# Interface edits in a minibinder against a Rhodococcus ester cyclase

A tryptophan on one strand of the Rhodococcus ester cyclase marks the site addressed by a 90-residue minibinder. The binder lays a helix against it and pairs its N-terminal strands with another strand of the target. All structures and effects described here are computed rather than measured, and real binding may differ.

Target: MAAGLAGLFAAFPDAQWSLDDTLIDGNRAAVTYALSGHLNGRLGPYEPKGQSVHLAGVQMLEVKGNRIITSTDYWDGGALHRQLSTS

Starting binder: DIIEMTFNYEIDMGLDDDNSPAGTRAKTAAPVIIVNGAFGVMIVAKREGRSYEEVAKEIAKELVPYIPGMTEERLYELLLMVIKKIEEAN

Structure prediction before any mutation:
């Protein structure tokens, strides 16, 4: 995971990133999404065996005027571990 | 075991100065497209072995119709700026 998002996406060569719902209130947006694919590149300790993944997540964005301030993604690390560890 | 990943951007989108409720909503909606567009550039570039610049040009053309007041050139620049911030955090 130290290689960041670029390394994560490389490990799932058929990755699909699907946005679901968007909620906007004032200067904040919340976005739900799913990442789907199969592990076919080494990701940290996980050997690529074509394991199927489906990871739901939430992204919170903060804006101020014309400036994008932050984004924060929340997802279940335990779900990832279980999906990549199961044959 | 909830993973939390925060990225700090402080990136000016260059949209209008309309700070009415409608203008604020539009400026809050645009980052949804811009930030997630940048993730899309990273995914496609890694999957296809292409540079971020090449893929960002294509993605900007595809996404610009969804951001009123945005230009294709500006969106291209924003996508690359977001990617740079994401990679600097790692």
């Amino acid at each position: 995971m130290a290689a960041g998002l670029a390394g994560l996406f490389a490990a799932f060569p058929d990755a699909q990133w699907s946005l679901d719902d968007t909620l906007i209130d004032g200067n904040r947006a919340a976005v739900t999404y799913a990442l789907s694919g199969h592990l076919n590149g080494r990701l940290g300790p996980y050997e690529p065996k074509g394991q199927s993944v489906h990871l739901a997540g939430v992204q919170m964005l903060e804006v101020k005027g014309n400036r994008i301030i932050t984004s924060t993604d929340y997802w279940d690390g335990g779900a990832l571990h279980r999906q990549l560890s199961t044959s | 075991d909830i993973i939390e990943m925060t990225f700090n951007y402080e990136i000016d989108m260059g949209l209008d100065d309309d700070n009415s409720p409608a203008g604020t909503r539009a400026k809050t909606a645009a980052p949804v497209i811009i930030v997630n567009g940048a993730f899309g550039v990273m995914i496609v570039a890694k999957r296809e072995g292409r540079s971020y610049e090449e893929v960002a040009k294509e993605i900007a053309k595809e996404l610009v119709p969804y951001i009123p007041g945005m230009t294709e050139e500006r969106l291209y620049e924003l996508l690359l700026m977001v990617i740079k911030k994401i990679e600097e955090a790692n």

Each step is compared with the working design, the best so far, which is initially the starting binder.

## Step 1: L15Q

The L15Q variant is predicted to bind far worse and is set aside. Binder Leu15, in a loop, hydrogen-bonds to target Asn66 through its backbone. Glutamine could in principle do the same, but the variant cannot be placed reliably, so the loss is unexplained.

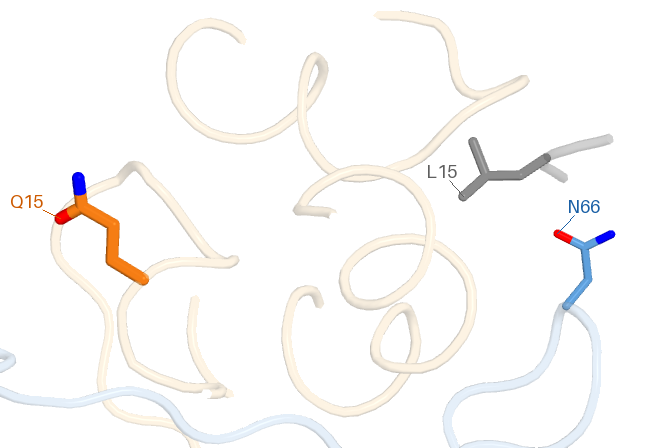
L15Q overlaid on the earlier pose near target Asn66, with the old side chain gray, the new one orange and target residues blue. Dashes in these pictures mark polar contacts in a single prediction; a bond that most other predictions lack is treated as absent in the text.

## Step 2: I43M

For I43M, the model predicts essentially unaltered binding, and Ile43 stays. This residue of the binder's first helix rests on target Phe9 and Trp17. Methionine keeps both and reaches target Ala15, suggesting that either hydrophobic side chain suits the patch.

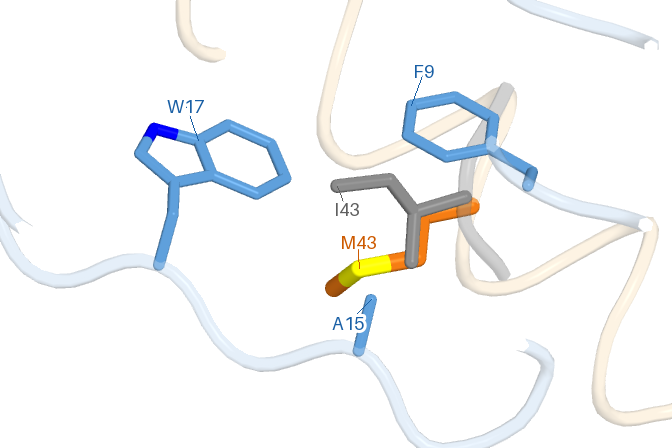
I43M beside target Phe9, Ala15 and Trp17.

## Step 3: F39W

F39W likely makes the binder neither tighter nor looser, and is not kept. On the same helix, Phe39 touches target Leu5 and Trp17, whereas tryptophan retains only Leu5. New packing nearby, including binder Lys46 against target Phe9, may compensate.

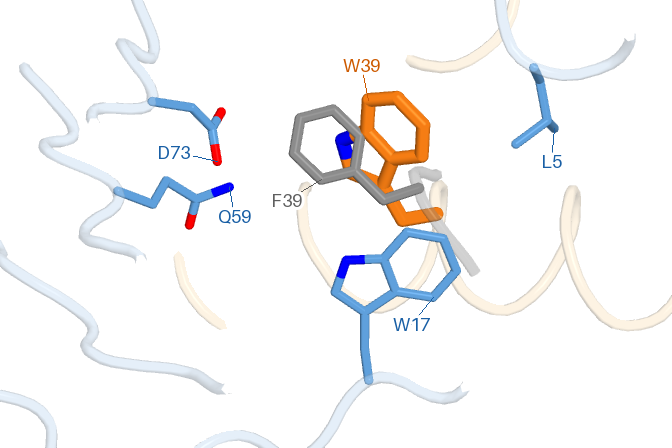
F39W among target Leu5, Trp17, Gln59 and Asp73.

## Step 4: D1A, M5V, Y9F and D17E

The D1A, M5V, Y9F and D17E variant is expected to bind worse and is dropped. The binder's shorter Val5 loses target Leu5, and its Phe9 lacks the hydroxyl that presumably bonded to target Ser71. Either loss may outweigh a new hydrogen bond from binder Glu17 to target Asn66.

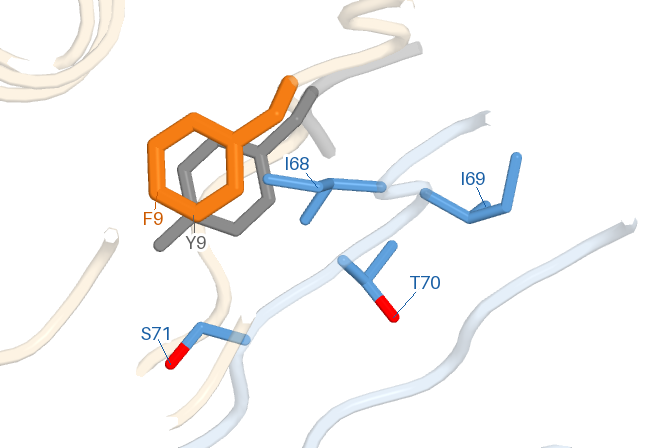
Y9F against target Ile68, Ile69, Thr70 and Ser71.

## Step 5: N36V

Modelled binding is severely impaired by N36V, so Asn36 stays. This binder helix residue hydrogen-bonds to target Trp17 and Gln59 and touches Leu19. Valine's side chain cannot form such bonds, a plausible cause, though the variant's position is uncertain.

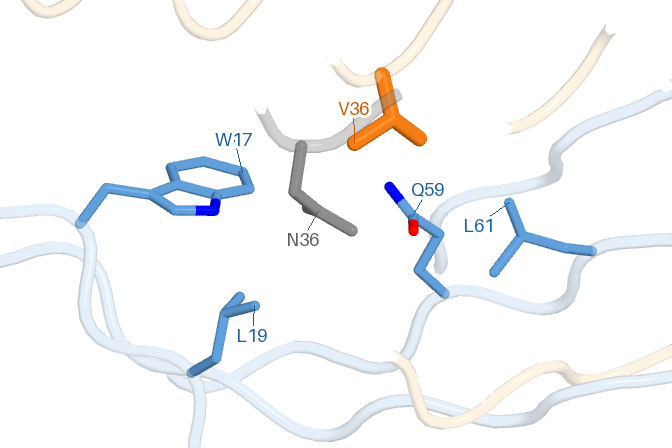
N36V overlaid on the earlier pose near target Trp17, Leu19, Gln59 and Leu61.

## Step 6: E4P, M5F, F7T and Y52P

E4P, M5F, F7T and Y52P together give a looser binder in the prediction and are discarded. Binder strand positions 5 and 7 both lose target Leu5, and Pro4 gives up a hydrogen bond to target Tyr74. The prolines may also strain the binder's strand and second helix.

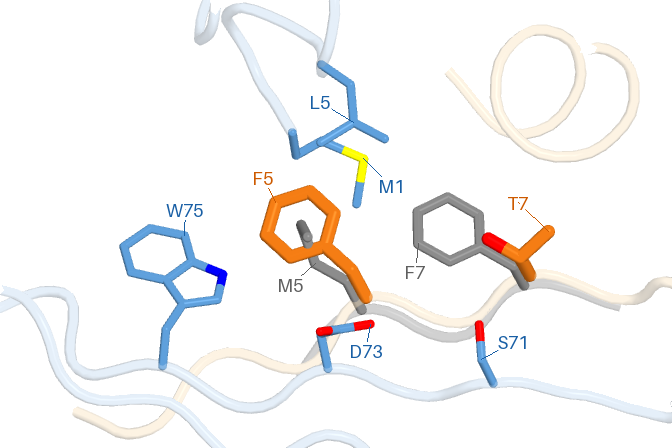
M5F and F7T near target Met1, Leu5, Ser71, Asp73 and Trp75.

## Step 7: I3M, T6Y, M13F and I43R

The I3M, T6Y, M13F and I43R variant is predicted to bind far worse and is not kept. In the working design, binder Ile3, Thr6, Met13 and Ile43 meet target Trp75, Thr72, Ile68 and Phe9, respectively. Longer or bulkier replacements may crowd these sites, but no dependable complex emerges to identify the cause.

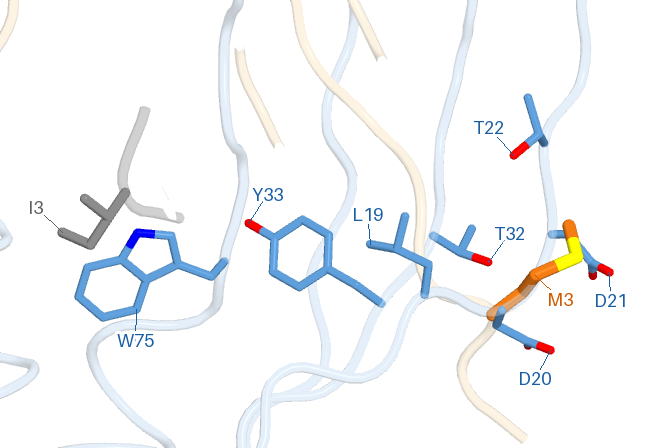
I3M overlaid on the earlier pose, with target residues including Leu19, Thr22, Tyr33 and Trp75.

## Step 8: I3E and K27I

For I3E with K27I, computed binding is greatly impaired, and both are dropped. Binder Ile3 lies against target Trp75 and Gly77, and binder Lys27 against target Gly65 and Asn66. Adding charge at the aromatic contact or removing it beside the polar loop may be costly, although the variant's placement is unresolved.

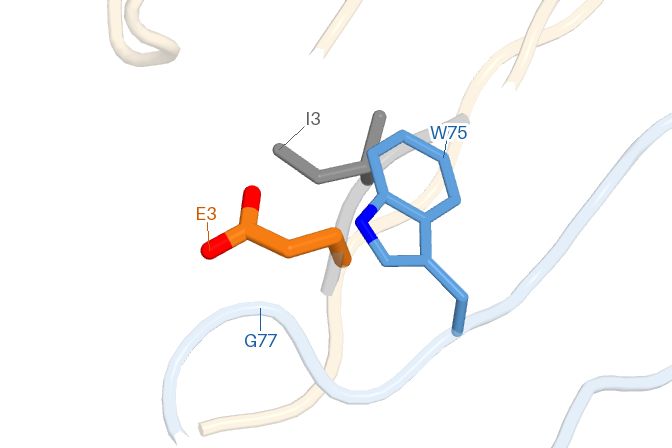
I3E beside target Trp75 and Gly77.

## Step 9: M5F, L15G, T24N and Y52P

M5F, L15G, T24N and Y52P are expected to make a much looser binder and are set aside. Binder Phe5 shifts from target Leu5 to Gly4 and Trp75, while binder Gly15 loses the backbone bond to target Asn66. Positions 24 and 52 had little contact, so they may act through the binder's fold, if at all.

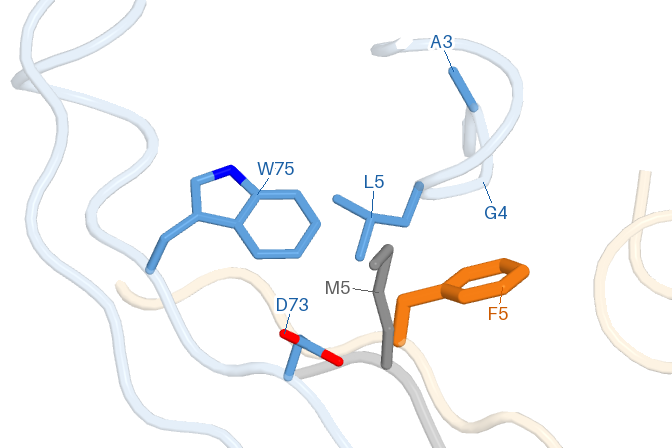
M5F among target Ala3, Gly4, Leu5, Asp73 and Trp75.

## Step 10: D1S

The D1S variant is predicted to bind better and becomes the working design. The binder's first residue keeps its backbone bond to target Gly77, while binder Phe39 gains contact with target Asp73 and binder Ile43 with target Ala15. The local contacts do not explain the gain.

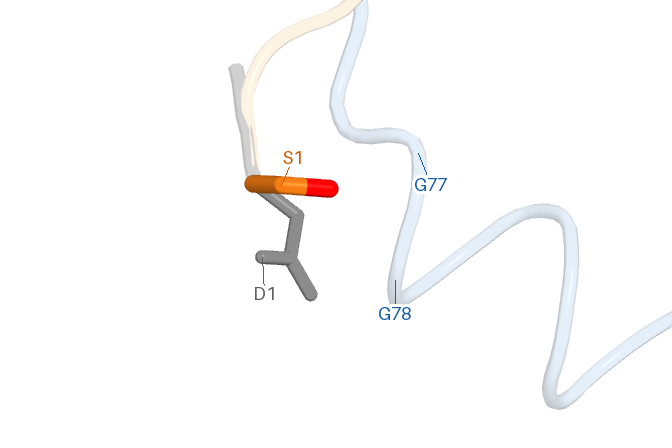
D1S beside target Gly77 and Gly78.

## Step 11: F39R

The model predicts severely impaired binding for F39R, leaving the working design unchanged. Binder Phe39 sits among target Leu5, Phe9, Trp17 and Asp73. Arginine may struggle to fit this largely hydrophobic pocket with the helix as it stands, but the variant has no reliable placement to confirm this.

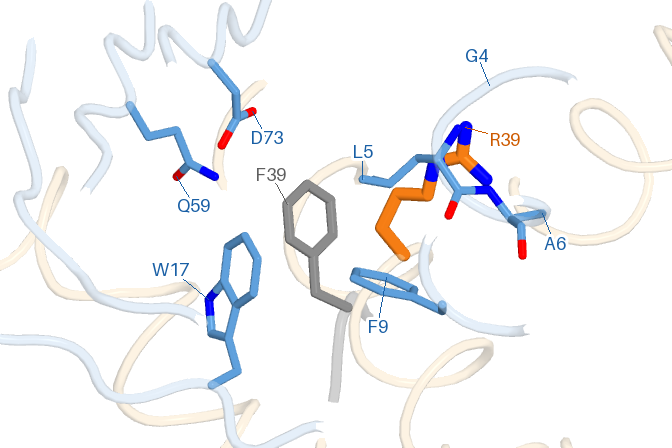
F39R overlaid on the earlier pose near target Leu5, Phe9, Trp17 and Asp73.

## Step 12: I2L, M5Y, I43E and N90K

I2L, M5Y, I43E and N90K loosen predicted binding and are discarded. Binder Tyr5 loses methionine's contacts with target Leu5 and Trp75, and the C-terminal Lys90 leaves target Ala3 and Gly4. Binder Glu43 gains a hydrogen bond to the backbone of target Trp17, apparently too little to compensate.

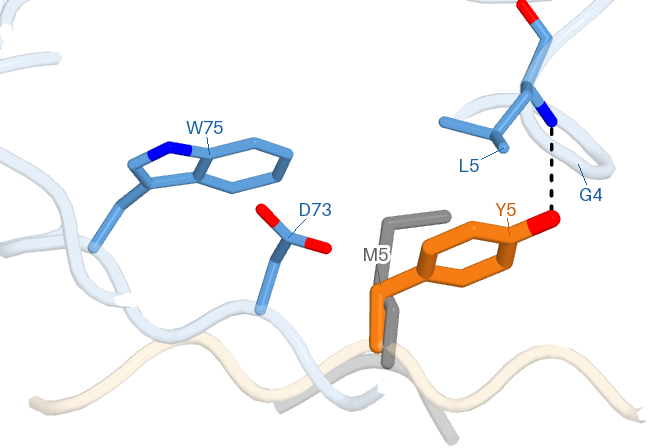
M5Y among target Gly4, Leu5, Asp73 and Trp75.

## Step 13: P31A and F39R

The P31A and F39R variant is predicted to bind better, and both edits are carried forward. Binder Ala31 keeps target Ile68 and trades Val63 for Leu61. Binder Arg39 lies against target Leu5 and Trp17 and forms a salt bridge with Asp73. Because F39R alone fared far worse in the same background, P31A makes the difference, perhaps by letting the helix settle so that arginine reaches the carboxylate. P31A alone is untested.

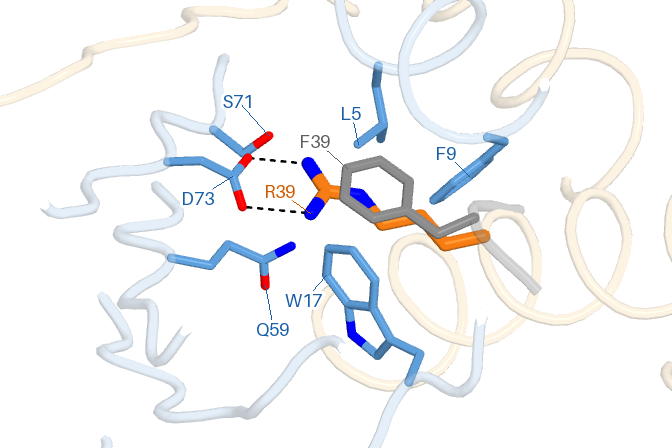
F39R among target Leu5, Phe9, Trp17, Gln59, Ser71 and Asp73.

## Step 14: E4D, F7M, L15R and D16H

Modelled binding improves with E4D, F7M, L15R and D16H, and all join the working design. Binder Met7 preserves packing with target Leu5 and backbone pairing with Ser71. Binder Asp4 loses target Thr72, and loop positions 15 and 16 lose their bonds to target Asn66. The gain may be indirect, since binder Arg39 now touches target Phe9 and hydrogen-bonds to Ser71, but no single edit can be credited.

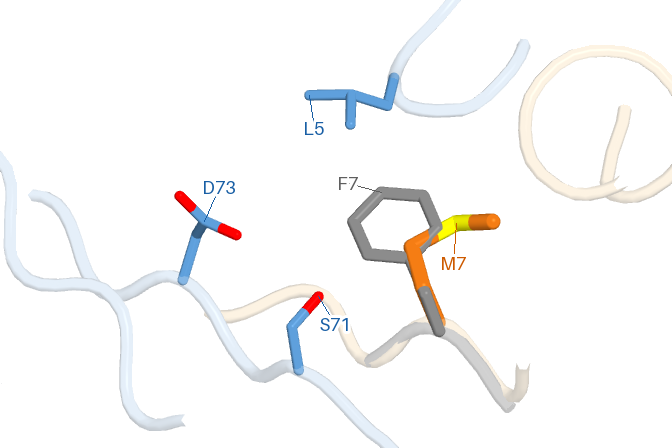
F7M beside target Leu5, Ser71 and Asp73.

## Step 15: T28Q and E87F

T28Q with E87F is expected to give a looser binder, and neither is kept. Binder Thr28 nestles against the target turn around Gly26. Glutamine trades target Ala29 for Val63 and adds a bond to the Asn27 backbone, while binder Phe87, in the third helix, settles on target Ala6. These added contacts leave the decline unexplained.

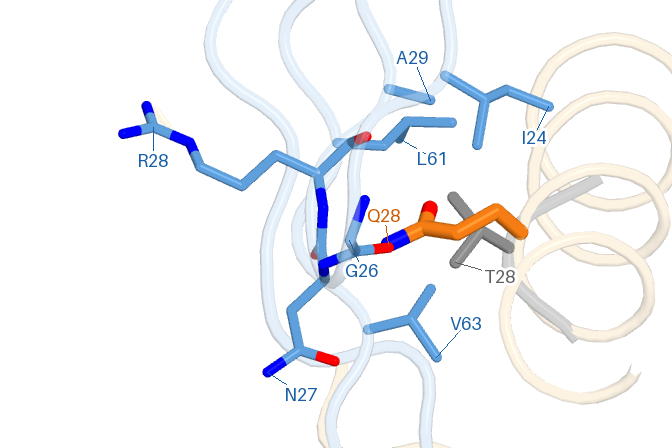
T28Q near target Ile24, Gly26, Asn27, Ala29 and Val63.

## Step 16: D4N, M5R, Y9Q and I11W

The D4N, M5R, Y9Q and I11W variant is predicted to bind far worse and is dropped. Binder Gln9 loses tyrosine's hold on target Ile68 through Ser71, binder Trp11 loses backbone pairing with Ile68, and binder Arg5 leaves target Trp75. The salt bridge from binder Glu10 to target Arg67 also disappears, suggesting that the paired strands partly separate.

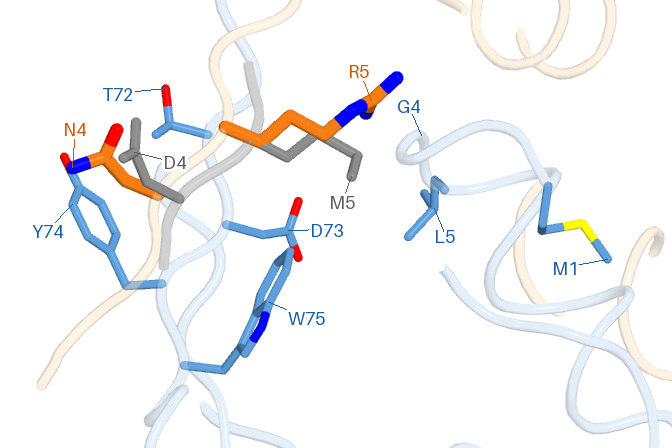
M5R and D4N near target Gly4, Leu5, Thr72, Tyr74 and Trp75.

## Step 17: K27H and R39W

For K27H with R39W, the model predicts impaired binding, and the working design stands. Binder Trp39 only grazes the pocket, forfeiting arginine's bonds to target Asp73 and Ser71, and binder His27 loses a hydrogen bond to target Asn66. Either edit could contribute.

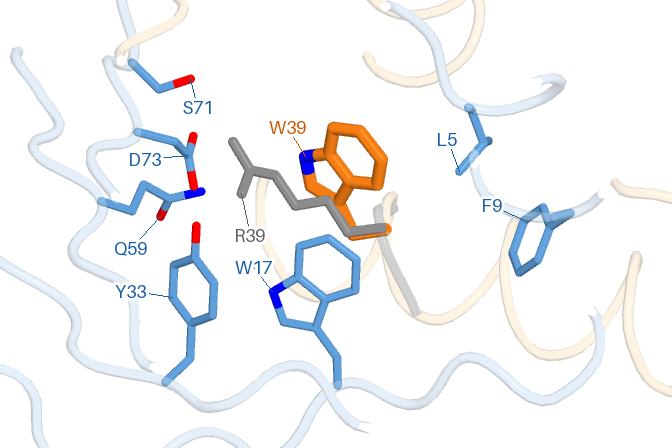
R39W among target Leu5, Phe9, Trp17, Gln59, Ser71 and Asp73.

## The resulting design

The best design comes from step 14 and carries D1S, E4D, F7M, L15R, D16H, P31A and F39R. It is predicted to bind far better than the start, with a confidently modelled interface.

Final binder: SIIDMTMNYEIDMGRHDDNSPAGTRAKTAAAVIIVNGARGVMIVAKREGRSYEEVAKEIAKELVPYIPGMTEERLYELLLMVIKKIEEAN

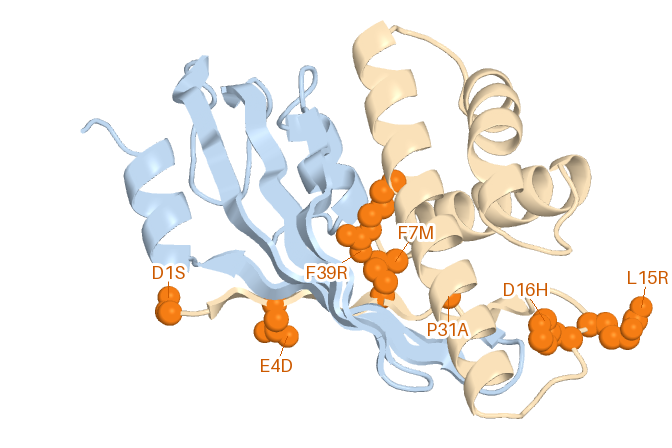
The final complex, with the target pale blue, the binder pale orange and side chains that differ from the start as orange spheres.

## What the target wants from a binder

The predictions favor a binder whose N-terminal backbone pairs along target Asn66 to Gly77. Binder Ile3 covers target Trp75, flexible methionines at binder positions 5 and 7 meet target Leu5, and binder Tyr9 and Glu10 bond to target Ser71 and Arg67. Every variant replacing binder Ile3, Met5 or Tyr9 fares worse, though always alongside other edits.

On the binder's first helix, the predictions favor compact Thr28, polar Asn36 facing target Gln59, and isoleucine or methionine at position 43 against target Phe9 and Trp17. Binder position 39 accepts an aromatic ring, but the best designs pair Arg39 with Ala31 and form a salt bridge to target Asp73. The clearest binder changes to avoid are arginine at 39 while Pro31 remains, valine at 36 and glutamine at 15.